Engineer: The target is the large ribosomal RNA subunit accumulation protein YceD, from a Gammaproteobacteria bacterium: MSSQLPLRINPRRLAEQQARLRDTLPLARLKRLGRLLMTSDGLTASSGTVYVSLSFGHNAGGLTVVAGEIRTRLEMECQRCLRPYMQSIDRRFELVLARGEVEAERLLSEYEVLELGDTDIFSQDLIEDELLLSMPLIPAHADAALCEKVKPARQTAHANVVNAAGDTPPARNPFSVLKNFKTS

The starting design is an 89-residue minibinder: QREIDEFELRFYRNGRLVFRAIFVEPKRTKSRKLKEEFIEGLELLKEYGLDSLIDVFDEHWEELKKFSGFRLTLFDDDDDGDESFEIIQ

What does the site look like?

Analyst: The target offers hydrophobic surface at Leu36, Leu132, Leu133, Leu137 and Ile138, with polar Gln79 nearby. Binder residues 27 to 31 run along an acidic region that includes the target's Glu112, Glu115 and Asp129, while the binder's second helix meets a target loop at Phe175. All structures and binding effects here are computed predictions, not measurements.

Engineer: What happens with Gly15→Gln and Asp82→Asn, both in binder loops?

Analyst: Predicted binding is reduced. Position 15 has no stable target contact with either residue, and position 82 loses a marginal one with target Thr183. The binder shifts, losing packing against target Leu95 and Leu137, which the contacts at the changed positions don't explain. The starting sequence remains the working design.

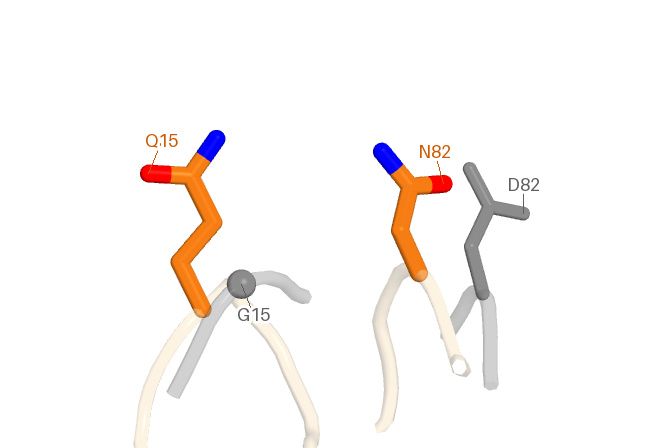
Asp82→Asn and Gly15→Gln are shown with the old binder laid onto the new pose, old side chains gray and new ones orange; target residues, blue in close-ups, are too distant to appear here. These views use one predicted model apiece and draw its polar contacts as dashes; some don't hold up in repeat predictions, and the text doesn't count them.

Engineer: How about Thr29→Arg in the third strand and Thr73→Ser in the fourth?

Analyst: That design is expected to be a weaker binder. Thr29 hydrogen-bonds to target Glu130. Arg29 forms salt bridges with target Glu112 and Glu130, but also brings its positive charge near target Arg91. Position 73 only grazes target Gln79 either way. The pose moves, and packing on target Ala104 and Leu137 is lost. Repulsion and bulk may outweigh the new salt bridges, though neither change is isolated.

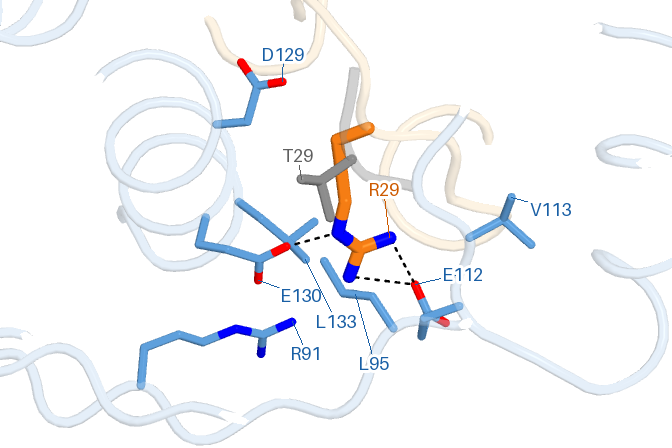
Thr29→Arg is shown with target Arg91, Glu112, Asp129 and Glu130.

Engineer: And Pro26→Leu in a loop, with Leu74→Pro in the fourth strand?

Analyst: Predicted binding is improved, and both changes enter the working design. Leu26 keeps proline's contacts with target Asp129 and Leu133 and adds Leu132, plausibly burying more hydrophobic surface. Pro74 rests against target Gln79, which leucine hardly reaches. As the binder shifts, its Glu25 backbone gains a hydrogen bond to target Arg32 and its Lys30 pairs with target Glu105, although a salt bridge to target Asp125 is among the losses. Either change could be responsible.

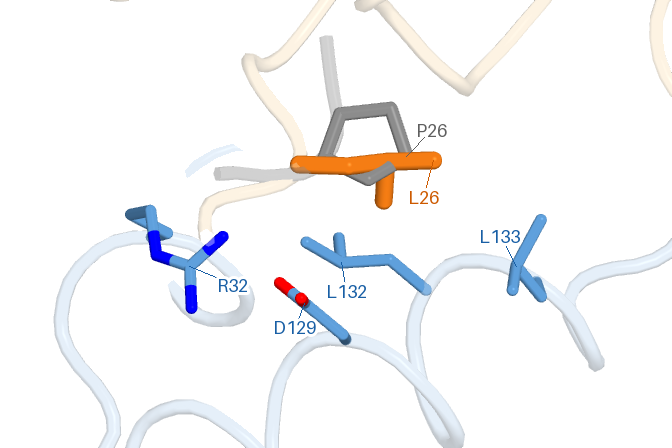
Pro26→Leu is shown with target Arg32, Asp129, Leu132 and Leu133.

Engineer: What about Glu37→Lys in the first helix, His60→Asn in the second, and Ser68→Gly in a loop?

Analyst: Together they are expected to enhance affinity, so all three carry forward. Lys37 lies against target Leu137, which glutamate only brushes; lysine's longer hydrocarbon stem may suit that leucine. Asn60 keeps histidine's contact with target Phe175. Gly68 gives up serine's packing and hydrogen bond with target Leu132, leaving a faint contact with Leu133. The benefit can't be assigned to one change.

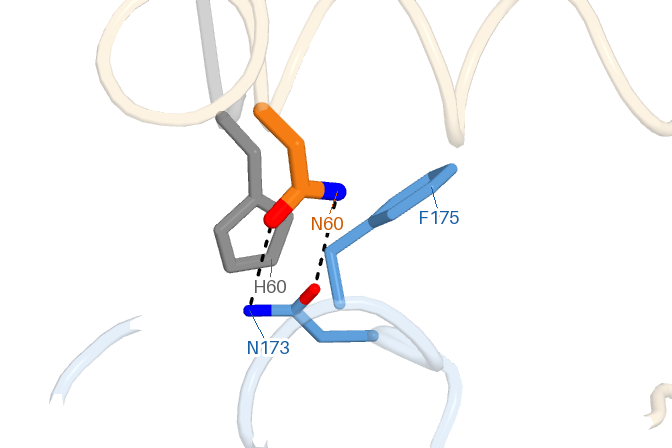
His60→Asn is shown with target Asn173 and Phe175.

Engineer: What do Tyr12→Phe and Phe70→Trp do in the first and fourth strands?

Analyst: Predicted binding is essentially unchanged, and neither is kept. Phe12 retains contact with target Val161 and adds Ala164. Trp70 meets target Leu137 as phenylalanine does, so the larger ring finds no new partner. Elsewhere, one hydrogen bond is gained and another lost, and binder Lys33 nears the like-charged target Arg91.

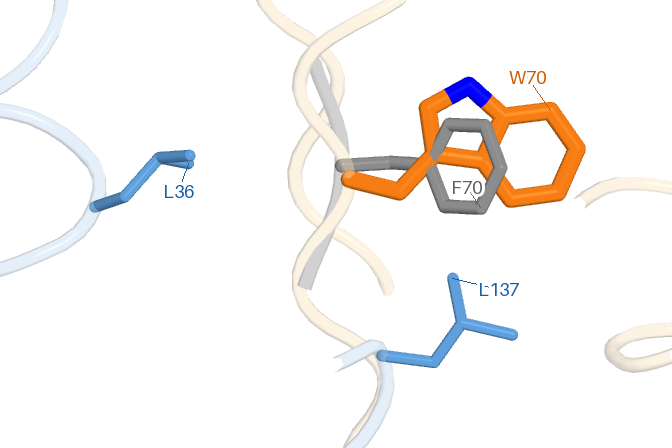
Phe70→Trp is shown with target Leu36 and Leu137.

Engineer: Suppose the loops take Glu3→Arg and Glu25→Gln, and the second strand takes Arg16→Leu.

Analyst: Predicted binding is greatly reduced, and the binder can't be placed reliably. In the working design, Glu3 and Arg16 only skim target Phe181 and Thr156, respectively. Glu25 bonds to target Arg32 through its backbone, which glutamine could also do. All three changes alter charge, but the contacts don't explain so large a loss.

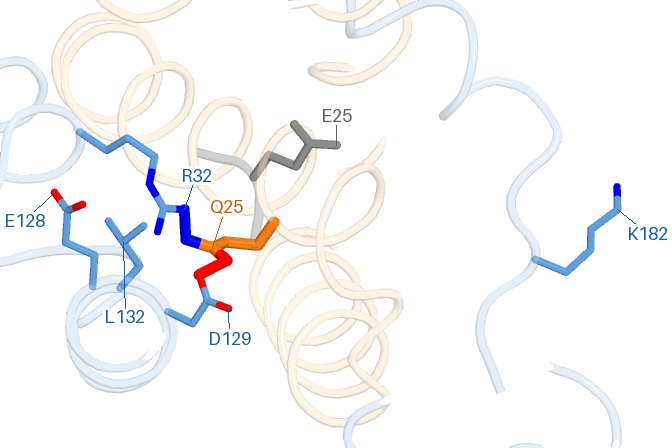
Glu25→Gln is shown with target Arg32, Glu128, Asp129 and Lys182.

Engineer: How does the design fare with Phe67→Gln in a loop and Gly69→Ala in the fourth strand?

Analyst: It is expected to be a much weaker binder, with no dependable pose. Phe67 sits against target Phe181, an aromatic pairing that glutamine can't reproduce. Gly69 lightly touches target Leu36 and Leu132, where an added methyl group might crowd the fit. Both explanations are inferences.

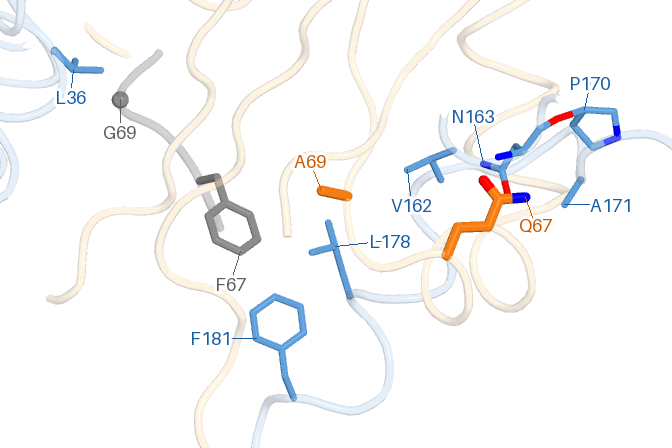
Phe67→Gln and Gly69→Ala are laid onto the earlier design's pose, with target Leu36, Leu178 and Phe181.

Engineer: And Arg2→Lys near the amino terminus, with Leu9→Met in the first strand?

Analyst: The pair is expected to reduce affinity sharply. Arg2 has only a glancing contact with target Phe181, while Leu9 packs against target Phe175. Branched leucine may fit that ring better than flexible methionine, but the new pose is too uncertain to tell.

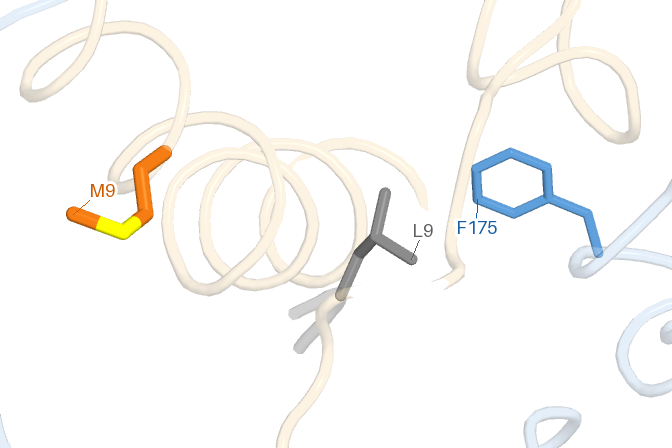
Leu9→Met is laid onto the earlier design's pose, with target Phe175.

Engineer: What follows from Glu40→Met and Asn60→Met in the helices, plus Phe75→Glu in a loop?

Analyst: Predicted binding is strongly reduced. Beforehand, Glu40 contacts target Leu137, Asn60 contacts target Phe175, and Phe75 just reaches target Lys151. Methionine might seem suited to the two hydrophobic partners, but no trustworthy pose emerges, so the cause stays open.

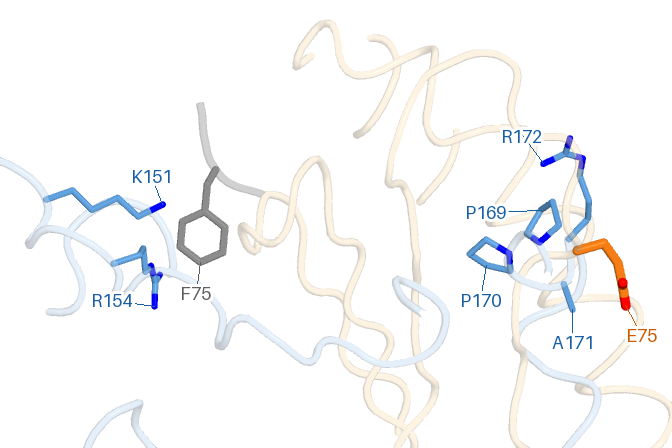
Phe75→Glu is laid onto the earlier design's pose, with target Lys151, Arg154 and Arg172.

Engineer: How about Phe70→Met and Phe85→Ile, in the fourth and fifth strands?

Analyst: This is expected to be a stronger binder, and it becomes the working design. Each position keeps its partner: Met70 has target Leu137 and Ile85 has target Pro174. Binder Arg20 gains a hydrogen bond to target Gln79, while binder Phe57 leaves target Phe175. Less bulky hydrophobic side chains may let the surfaces settle together, though their separate contributions are unknown.

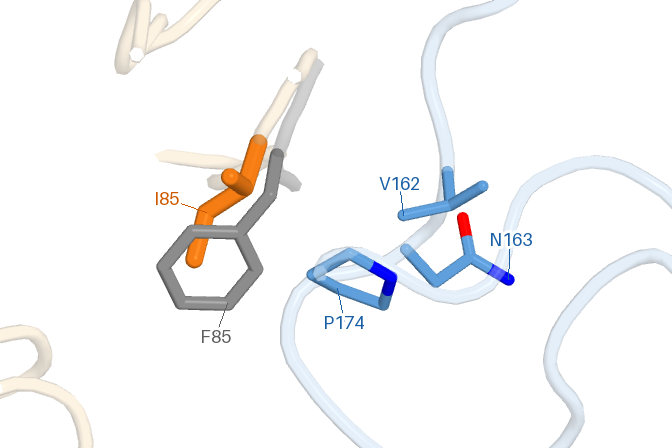
Phe85→Ile is shown with target Val162, Asn163 and Pro174.

Engineer: What about Lys33→Arg in the first helix, with Arg71→Lys and Thr73→Ser in the fourth strand?

Analyst: A large reduction in affinity is expected, despite a new salt bridge from Arg33 to target Glu112. Arg71 hydrogen-bonds to the target backbone at Leu36 and Met38 and lies against Leu36, Gln79 and Pro139. Lys71 keeps only the Leu36 packing. Ser73 retains threonine's hydrogen bond to target Gln79 but not its packing. The shifted binder also loses Arg20's bond to that glutamine and Lys37's contact with target Leu137.

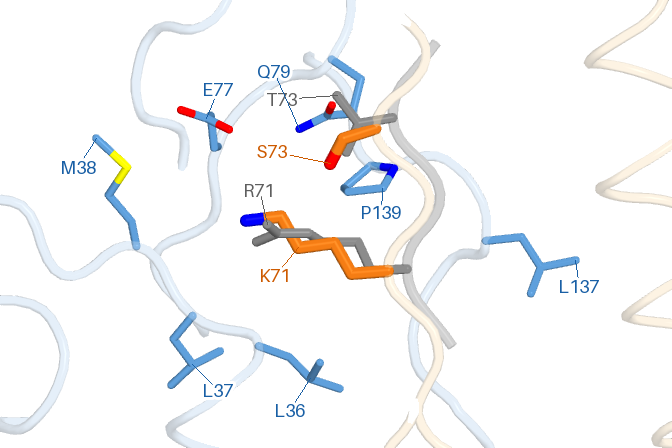
Arg71→Lys and Thr73→Ser are shown with target Leu36, Met38, Gln79 and Pro139.

Engineer: And Phe75→Glu with Ser84→Ile in the fifth strand?

Analyst: Predicted binding is reduced. In the working design, Phe75 now rests on target Ala153, whereas Glu75 finds no lasting partner. Position 84 has none before or after. The pose shifts, bringing binder Glu63 against target Lys179 and separating binder Arg20 from target Gln79. Losing the ring's nonpolar contact may contribute.

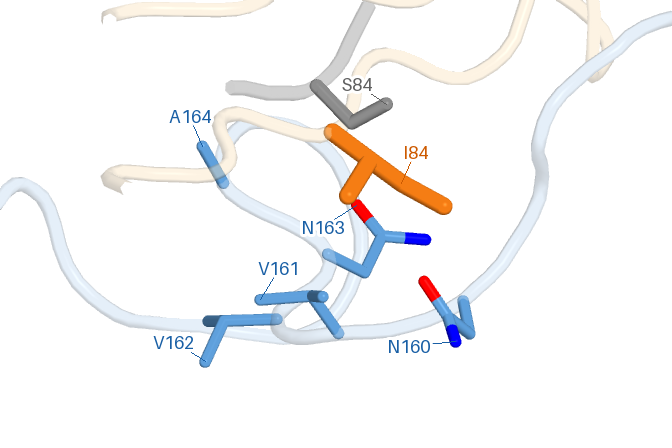
Ser84→Ile is shown with target residues Asn160 through Ala164.

Engineer: What if Arg71→Lys and Thr73→Ser come without the change at position 33?

Analyst: Predicted binding is again greatly reduced, this time without a reliable pose. The pair is therefore enough to cause a large loss. Lysine lacks arginine's broad hydrogen-bonding group and serine lacks threonine's methyl, which may loosen the fit around target Leu36, Met38 and Gln79.

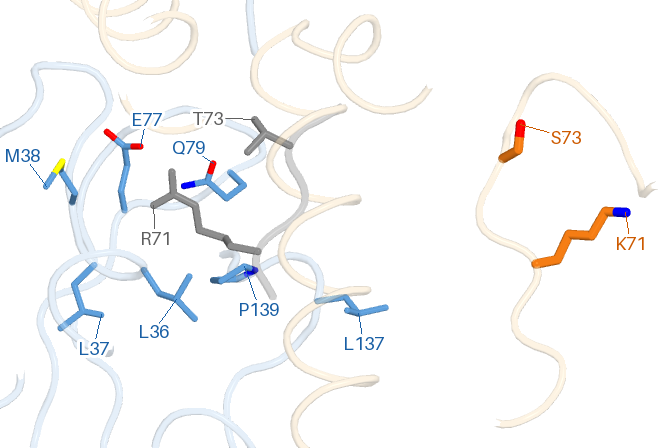
Arg71→Lys and Thr73→Ser are laid onto the earlier design's pose, with target Leu36, Met38 and Gln79.

Engineer: Suppose Arg71→Lys comes instead with Phe75→Glu and, in the second helix, Val56→Phe.

Analyst: That is expected to reduce affinity, though less severely. Here Lys71 keeps the hydrogen bonds to the target backbone at Leu36 and Met38. However, the pose moves, and both it and binder Arg20 lose contact with target Gln79. Phe56 meets target Phe175 as valine does, and position 75 trades target Ala153 for Arg154. Keeping Thr73 may soften the loss, but the accompanying changes cloud the comparison.

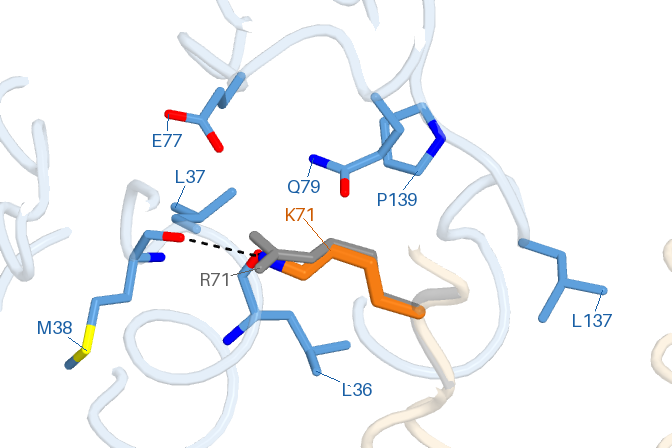
Arg71→Lys is shown with target Leu36, Met38, Gln79 and Pro139.

Engineer: What happens with Val18→Tyr in the second strand, Arg28→Val in a loop, and Arg71→Tyr?

Analyst: The result is expected to be a far weaker binder. Tyr71 touches target Leu36 and Met135 but lacks arginine's hydrogen bonds. Val28 keeps the main-chain bonds to target Glu115 and Asp129, but loses the side-chain bond to Glu115's backbone and exchanges target Ile121 for Asp125 and Leu126. Position 18 makes no consistent contact either way. The binder shifts and sheds packing on target Arg35 and Leu137. Losing either arginine could matter.

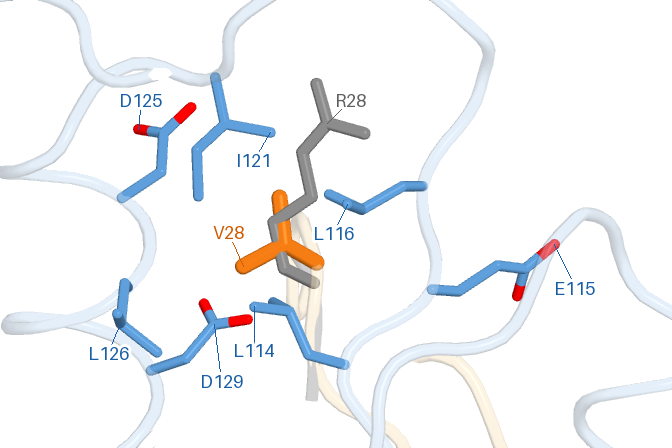
Arg28→Val is shown with target Leu114, Glu115, Ile121 and Asp129.

Engineer: Which design is best overall?

Analyst: The one carrying Pro26→Leu, Glu37→Lys, His60→Asn, Ser68→Gly, Phe70→Met, Leu74→Pro and Phe85→Ile. Its predicted binding is greatly improved over the start, and its interface is modelled with confidence. Its sequence is: QREIDEFELRFYRNGRLVFRAIFVELKRTKSRKLKEKFIEGLELLKEYGLDSLIDVFDENWEELKKFGGMRLTPFDDDDDGDESIEIIQ

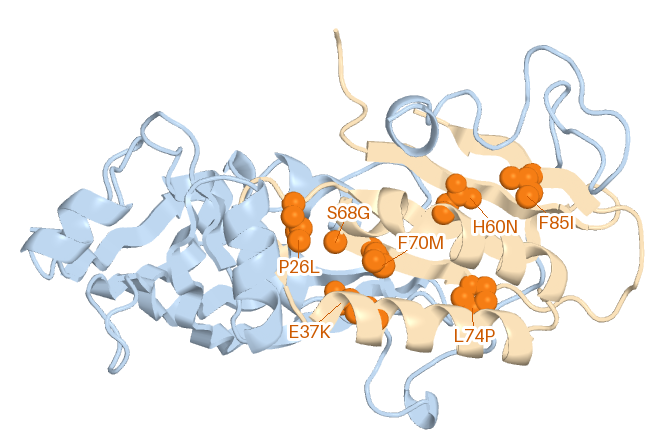
The whole final complex is shown with the target pale blue, the binder pale orange, and side chains that differ from the start as orange spheres.

Engineer: So what does this target want from a binder?

Analyst: The predictions favor a binder whose residues 27 to 30 make main-chain hydrogen bonds to target Val113, Glu115 and Asp129, with arginine at 28, compact threonine at 29, and lysine at 30 pairing with target glutamates. They favor nonpolar packing from binder Val24 and Leu26 on target Leu132, from Met70 and Lys37's stem on target Leu137, and from Ile85 on target Pro174. They also favor Arg71 bonding to the target backbone at Leu36 and Met38, with binder Thr73 and Arg20 engaging target Gln79.

They disfavor designs that replace binder Arg71, especially together with Thr73, put glutamate at 75, or put arginine at 29 near target Arg91. Binder Leu9, Glu25, Phe67 and Gly69 also merit caution. Because the changes come in groups, each single-residue preference is an inference, but an extra salt bridge gives no predicted advantage here when existing packing and hydrogen bonds are lost with it.